The starting design was an 89-residue minibinder whose three helices lay mainly against a helical stretch of the target, adaptin ear-binding coat-associated protein 1. All structures and effects described here came from computation, not experiment.

Target sequence: MATEGEYESVLCVKPDVNVYRIPPRASNRGVRAADWKLDAPDWTGRMRVTARGKVAYVKLEDKISGELFAQAPVEEYPGIAVETVSDSSRYFVLRIQDDGGRSAFIGIGFGDRGDSFDFNVALQDHFKYVDATYYFSSIKLIFELEADPTVPASRI

Starting binder sequence: GRRRRRRRRLRRIALRLGFPTVEVLLEAMEELLEFLEEIEEAMEEEEDDDGDSEERRARRRVRRRLVRRLRSHKRELRELIREVRKMQQ

This is the structural model for those sequences.
């Protein structure tokens, strides 16, 4: 059977992304990329941002094999799954999840500011669209729920 | 009668959506339509840069799909706006 929203669309592909371990928190202040080992990333590879329905996925993949290193399901942007850092536009905090639903936070970074711009725009555009269409769908639902009970809802 | 019942329905819709009046609901629907138009126009922008064309082609395909869905939503919203305006007269 056809599955609703099951096709993945590619929103963004970047050939180079670095991954950084985030040090344990030492204060209540925001995460700073300056606290990461920026010259010695813990992993490097390709980033693919995809969408299935409303959810976007930031996928970190080996450049050669395509093997998935990690992925982050993203349900809103900005949000906890992809956060900006206070000291740079080229770095983000990513909440990755495994198949069992366990989460961890990592840093990611782009050497090219154009790549970080594209990443940000891809997420912003996707969620602008989702938010607008979800809002409209809510309006449609309320109109239907308040319909004359003697008239069938033929437009849904 | 019947006209009064239809106006009460619209008032209930407005209240359920968090608007104080049908007039404010209509304004919000019109603002949403304008917002959908702005999103559509931004997504219809096309770059003819052929440098990293594979990545740009992928983005264009996603945007075209989203534009088609937006156009369908806009049509439906226009119909609802017309219904609200008709009942206000």
């Amino acid at each position: 059977m056809a599955t609703e929203g099951e096709y993945e669309s590619v929103l963004c592909v970047k050939p180079d992304v670095n991954v950084y371990r985030i040090p344990p928190r030492a204060s209540n202040r925001g995460v700073r990329a300056a606290d990461w080992k920026l010259d010695a990333p813990d992993w490097t590879g390709r980033m693919r941002v995809t969408a299935r329905g409303k959810v976007a996925y930031v996928k970190l993949e080996d450049k050669i094999s395509g093997e998935l290193f990690a992925q982050a399901p993203v349900e809103e942007y900005p949000g906890i799954a992809v956060e900006t850092v206070s000291d740079s536009s080229r770095y983000f905090v990513l909440r990755i999840q495994d198949d069992g639903g366990r989460s961890a936070f990592i840093g990611i970074g782009f050497g090219d500011r154009g790549d970080s711009f594209d990443f940000n725009v891809a997420l912003q555009d996707h969620f602008k669209y989702v938010d607008a269409t979800y809002y409209f769908s809510s309006i449609k639902l309320i109109f239907e729920l308040e319909a004359d009970p003697t008239v069938p809802a033929s437009r849904i | 009668g019947r006209r009064r019942r239809r106006r009460r329905r619209l008032r209930r819709i407005a209240l359920r959506l968090g608007f104080p009046t049908v007039e404010v609901l209509l304004e919000a629907m019109e603002e949403l339509l304008e917002f959908l138009e702005e999103i559509e126009e931004a997504m219809e922008e096309e770059e003819d840069d052929d440098g990293d064309s594979e990545e740009r082609r992928a983005r264009r395909r996603v945007r075209r799909r989203l534009v088609r869905r937006l156009r369908s939503h806009k049509r439906e919203l226009r119909e609802l706006i017309r219904e609200v305006r008709k009942m206000q007269q």

Binder helix 1 met target I139, I142, F143 and E146, helix 2 touched target A132, Y135, F136 and F143, and helix 3 ran from target D125 and Y129 to F143. Below, residues belong to the binder unless marked as the target's, and the template is the best design at each stage.

The M43F/R59E mutant was predicted to bind far better and became the template. In helix 2, M43 had grazed target Y129, whereas the aromatic F43 packed against target Y129 and D125. In helix 3, the loosely engaged R59 gave way to a glutamate that touched target C12 and hydrogen-bonded to the target V13 backbone. Both plausibly helped, outweighing R63's lost salt bridge to target D125.

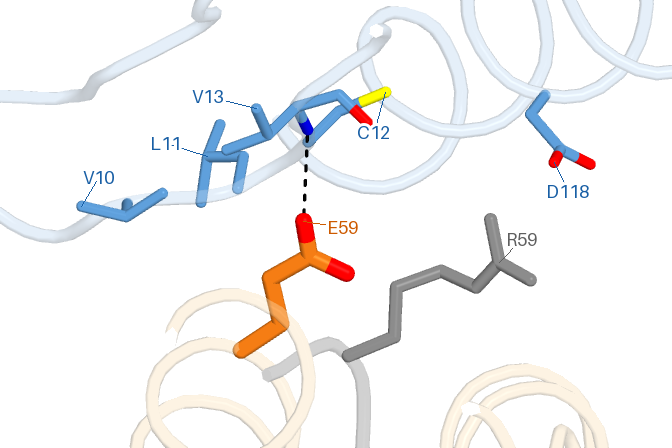
R59E near target V10, L11, C12, V13 and D118, with the old side chain gray, the new orange and target residues blue. Dashes in these pictures mark polar contacts in a single prediction; the discussion ignores those that don't recur across predictions.

With I39D/E55V, the modelled complex seemed far more loosely bound and had no reliable pose. I39 (helix 2) had rested on target K128 and Y129, while E55 (helix 3) had touched target V13 and paired with target R46. Either burying a carboxylate or removing that salt bridge could have been responsible.

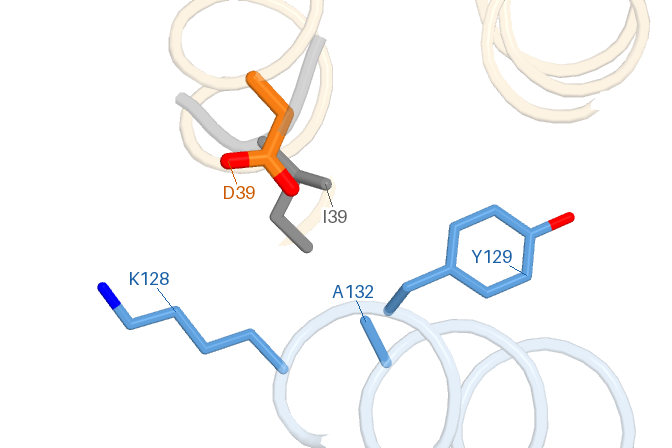
I39D overlaid on the earlier pose, with target K128, Y129 and A132.

Introduced into the template, R12G/E46L greatly weakened predicted binding. L46 (helix 2) removed a like charge near target D125 and reached target L11, but G12 (helix 1) gave up the salt bridge to target E146, and R9 lost its hydrogen bond. Glycine, which also destabilizes helices, was the likelier culprit.

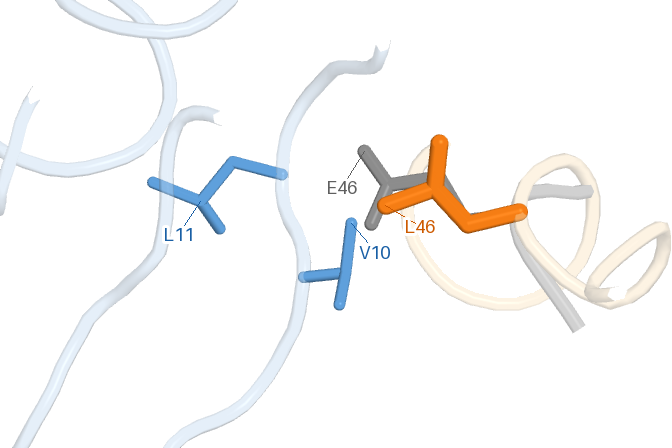
E46L with target V10 and L11, the old binder overlaid on the new pose.

For A42N/V84L, the computed verdict on binding was much worse, with no dependable placement. A42 (helix 2) had just reached target D125, and V84 (helix 3) had packed against target F143. Both replacements were larger, so crowding was possible.

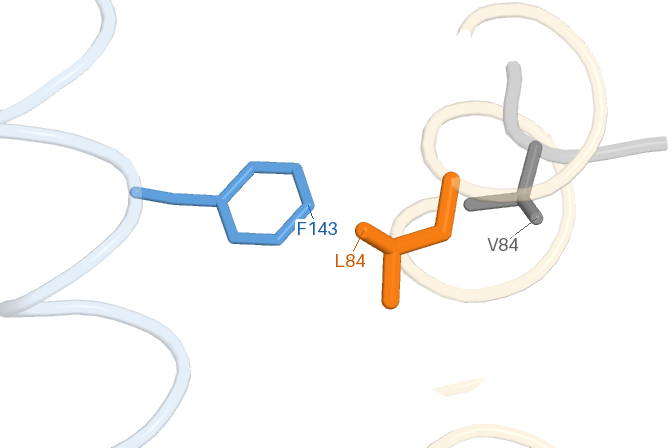
V84L beside target F143.

Predicted binding of the I13L/R63L mutant was severely impaired, and its pose was uncertain. I13 (helix 1) had nestled among target I142, F143 and E146, whereas R63 (helix 3) had only brushed target L11. Isoleucine's shape may have mattered, although the mutations were not separated.

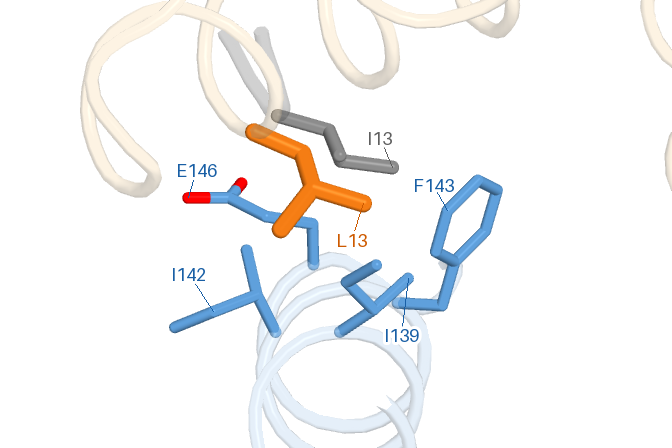
I13L overlaid on the earlier pose, with target I139, I142, F143 and E146.

With R9Y/R12M, the model appeared much less tightly bound and no convincing pose emerged. In helix 1, R9 had hydrogen-bonded to the backbone of target F143 and E146, and R12 had formed a salt bridge with the latter. Neutral replacements presumably suited this acidic site poorly.

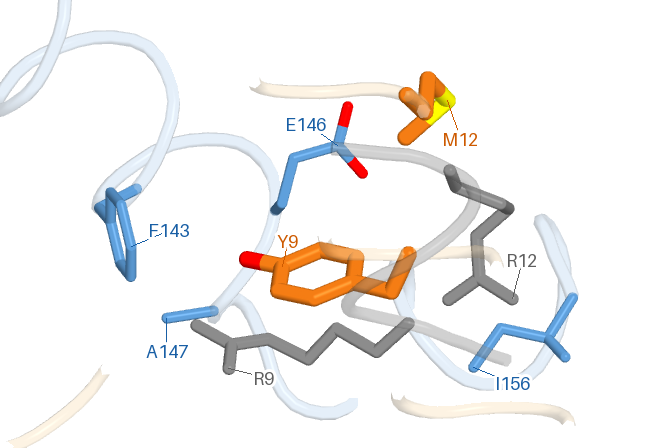
R9Y and R12M with target F143, E146, A147 and I156.

Added to the template, A28V/L80R sharply loosened predicted binding and left the placement unresolved. A28 (helix 2) had skimmed target Y135, and L80 (helix 3) had covered part of target F143. A charge on that hydrophobic patch was the more obvious liability.

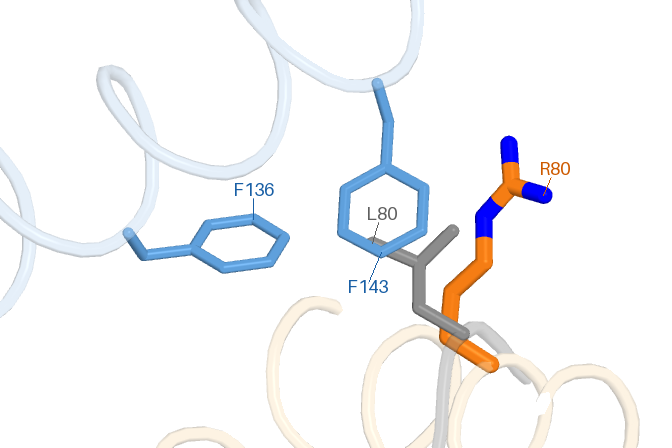
L80R overlaid on the earlier pose, with target F136 and F143.

For E46M/H73M, the predicted verdict was improved binding, and this mutant became the template. M46 only brushed target D125 but removed the like charge beside it. M73 (helix 3) kept the histidine's contacts with target T133 and F136 using a less polar side chain. Reduced repulsion, better packing or both may have contributed.

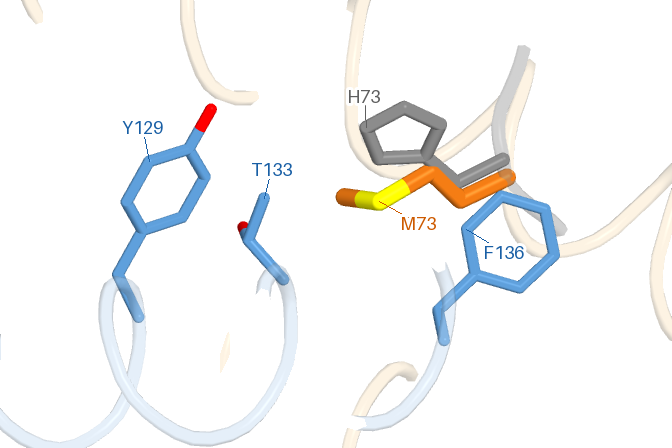
H73M with target Y129, T133 and F136.

The L32K/L36K mutant was computed to bind far worse, without a trustworthy pose. In helix 2, L32 had sat against target A132, Y135 and F136, with L36 at the margin near target A132. Lysines there probably incurred a cost for burying charge.

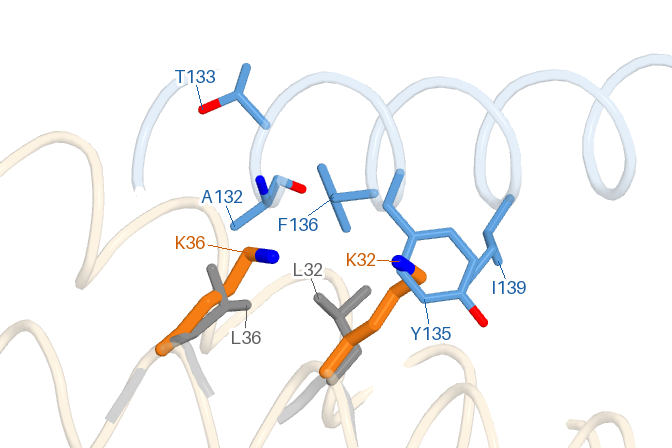
L32K and L36K overlaid on the earlier pose, with target A132, T133, Y135, F136 and I139.

With A42S/L70I, the predicted complex seemed more tightly bound, and both mutations were carried forward. The small serine hydroxyl turned a marginal contact with target D125 into a hydrogen bond, while I70 (helix 3) packed on target Y129 as leucine had. The new bond offered the simplest explanation, though it was not tested alone.

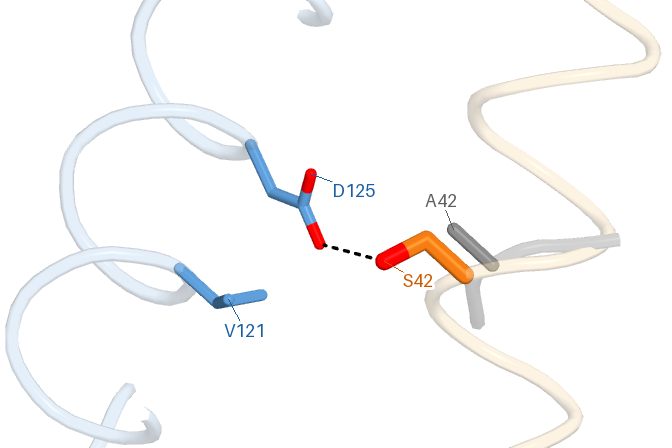
A42S with target V121 and D125.

Engineered into the template, R69E/E83L roughly preserved predicted binding and was not retained. In helix 3, E69 hydrogen-bonded to target Y129, which arginine had only grazed, while L83 lost a faint contact with target F143. Such peripheral exchanges apparently brought no net benefit.

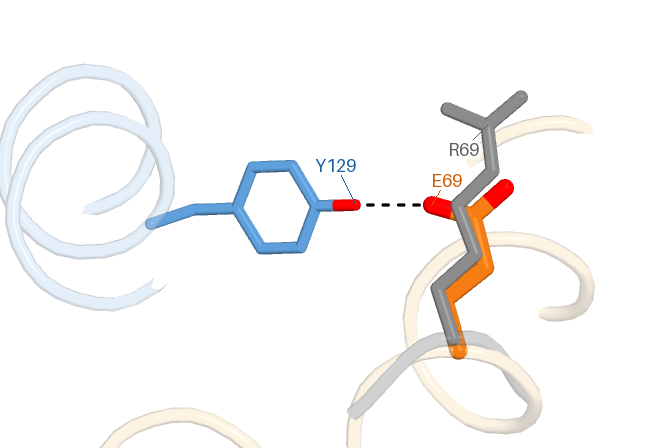
R69E beside target Y129.

For L77V/L80I, the modelled verdict was worsened binding. These helix 3 positions still touched target F136 and F143, respectively, but M29, I39 and M73 lost their respective contacts with target F143, Y129 and T133. The β-branched replacements may have shifted how the helices sat.

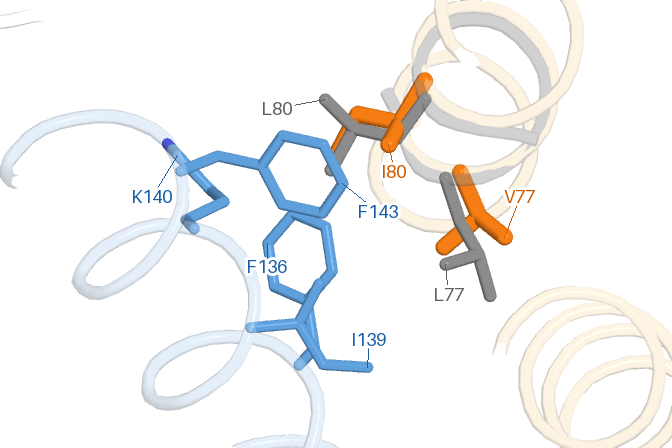
L77V and L80I with target F136, I139, K140 and F143.

Predicted binding of the D49R/L66R mutant was improved, making it the template. In helix 2, D49 had made no lasting contact, whereas R49 formed a salt bridge with target D118, hydrogen-bonded to the target G114 backbone and lay against target F117. R66 (helix 3) retained leucine's packing on target Y129 and added a hydrogen bond to target H126. Arginine's long stem and polar tip seemed to suit both sites.

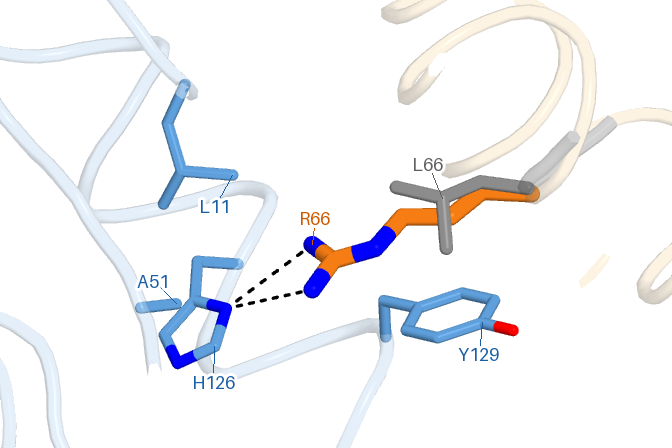
L66R with target L11, A51, H126 and Y129.

With R9K/I70K, the computed complex seemed more loosely bound. K9 still touched target E146 but lacked arginine's hydrogen bond to the target F143 backbone. K70 stayed against target Y129, yet I39 and F43 lost contact with that ring. Either disturbance could have accounted for the decline.

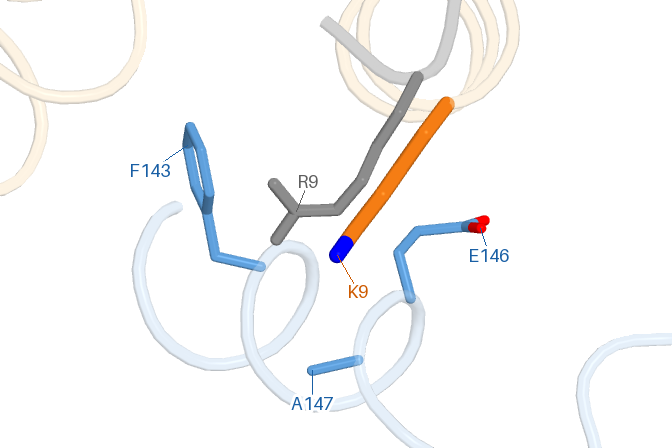
R9K with target F143, E146 and A147.

Placed in the template, R69L/E76K left predicted binding about the same and was not adopted. Position 69 remained marginal, and K76 (helix 3) still packed on target F136 but lost the salt bridge to target K140. That ion pair therefore appeared dispensable.

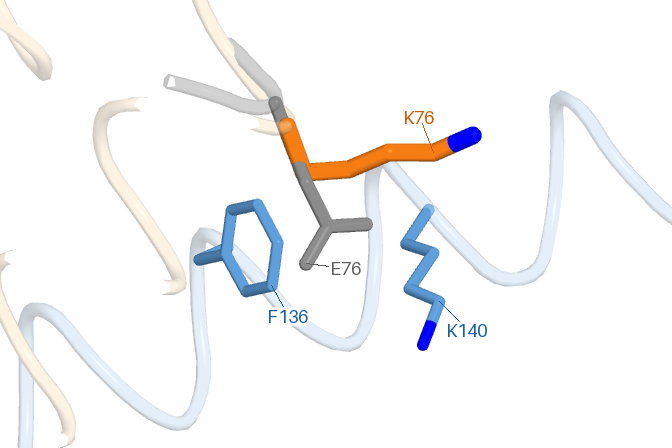
E76K with target F136 and K140.

For F19M/R66Y, the predicted verdict was poorer binding. M19, in a loop, packed against target Y135, which phenylalanine had only skimmed. Y66 touched target L11 and Y129 but lost the hydrogen bond to target H126, and L10 and A58 lost contact with target F143 and V10, respectively. The added packing apparently did not compensate.

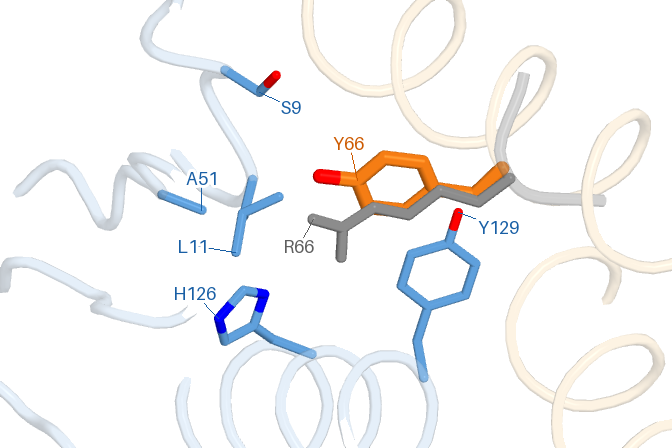
R66Y with target S9, L11, A51, H126 and Y129.

In predicted binding, the R16A/F35A mutant was essentially unchanged, and the template stood. A16 (helix 1) still touched target I142 but lost the salt bridge to target E146, while A35 (helix 2) no longer reached target K128 or A132. The contacts did not explain this tolerance.

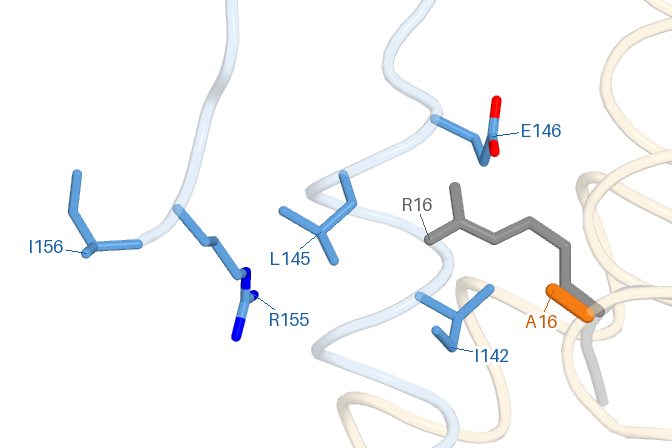
R16A with target I142, L145, E146, R155 and I156.

With R65Q/R69L, the modelled complex seemed about as tightly bound, and the template was kept. Q65 (helix 3) lost arginine's hydrogen bond to target S9, and L69 remained at the fringe of target Y129. Neither arginine appeared important.

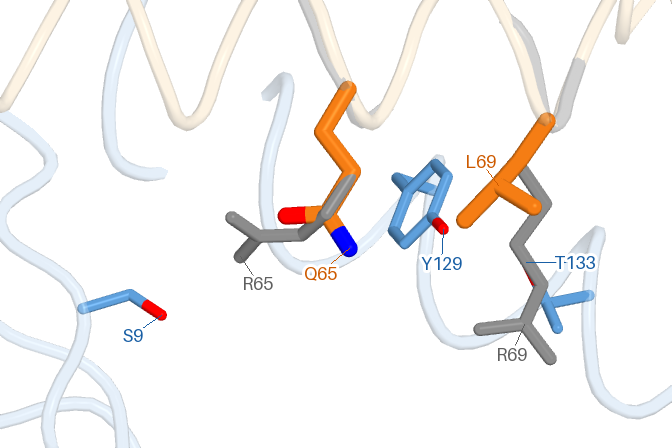
R65Q and R69L with target S9, Y129 and T133.

The best design overall carried A42S/M43F/E46M/D49R/R59E/L66R/L70I/H73M. It had a confidently modelled interface and was predicted to bind far better than the starting design.

Final binder sequence: GRRRRRRRRLRRIALRLGFPTVEVLLEAMEELLEFLEEIEESFEEMEDRDGDSEERRAERRVRRRRVRRIRSMKRELRELIREVRKMQQ

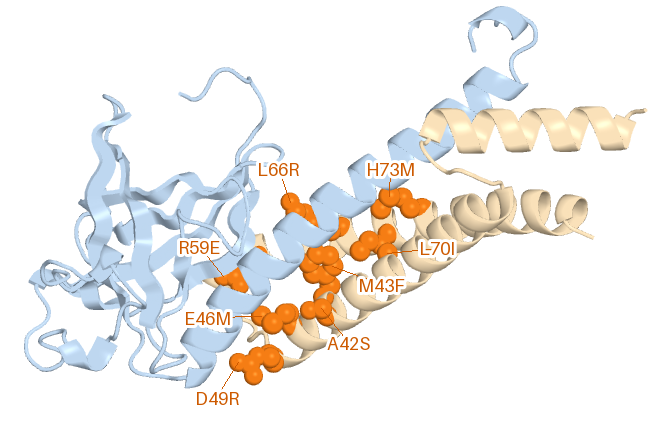
The final complex, with the target pale blue, the binder pale orange and side chains differing from the start as orange spheres.

Although the mutations were only tested in pairs, the predictions favored hydrophobic coverage of target Y129, Y135, F136, I142 and F143, supplied by I13, L32, I39, F43, I70, M73, L77, L80 and V84. Around this core they favored matched polar partners: R9 and R12 near target E146, S42 at target D125, R49 at target D118, R66 at target H126 and E59 at the target V13 backbone. Position 46 was best served by a neutral methionine, which finally packed on target D118 and V121. Positions 16, 35, 65, 69, 76 and 83 tolerated the replacements tried. The predictions argued against new charges at 32, 39, 70 and 80, replacing R9 or R12, and even conservative reshaping at 13, 77, 80 and 84.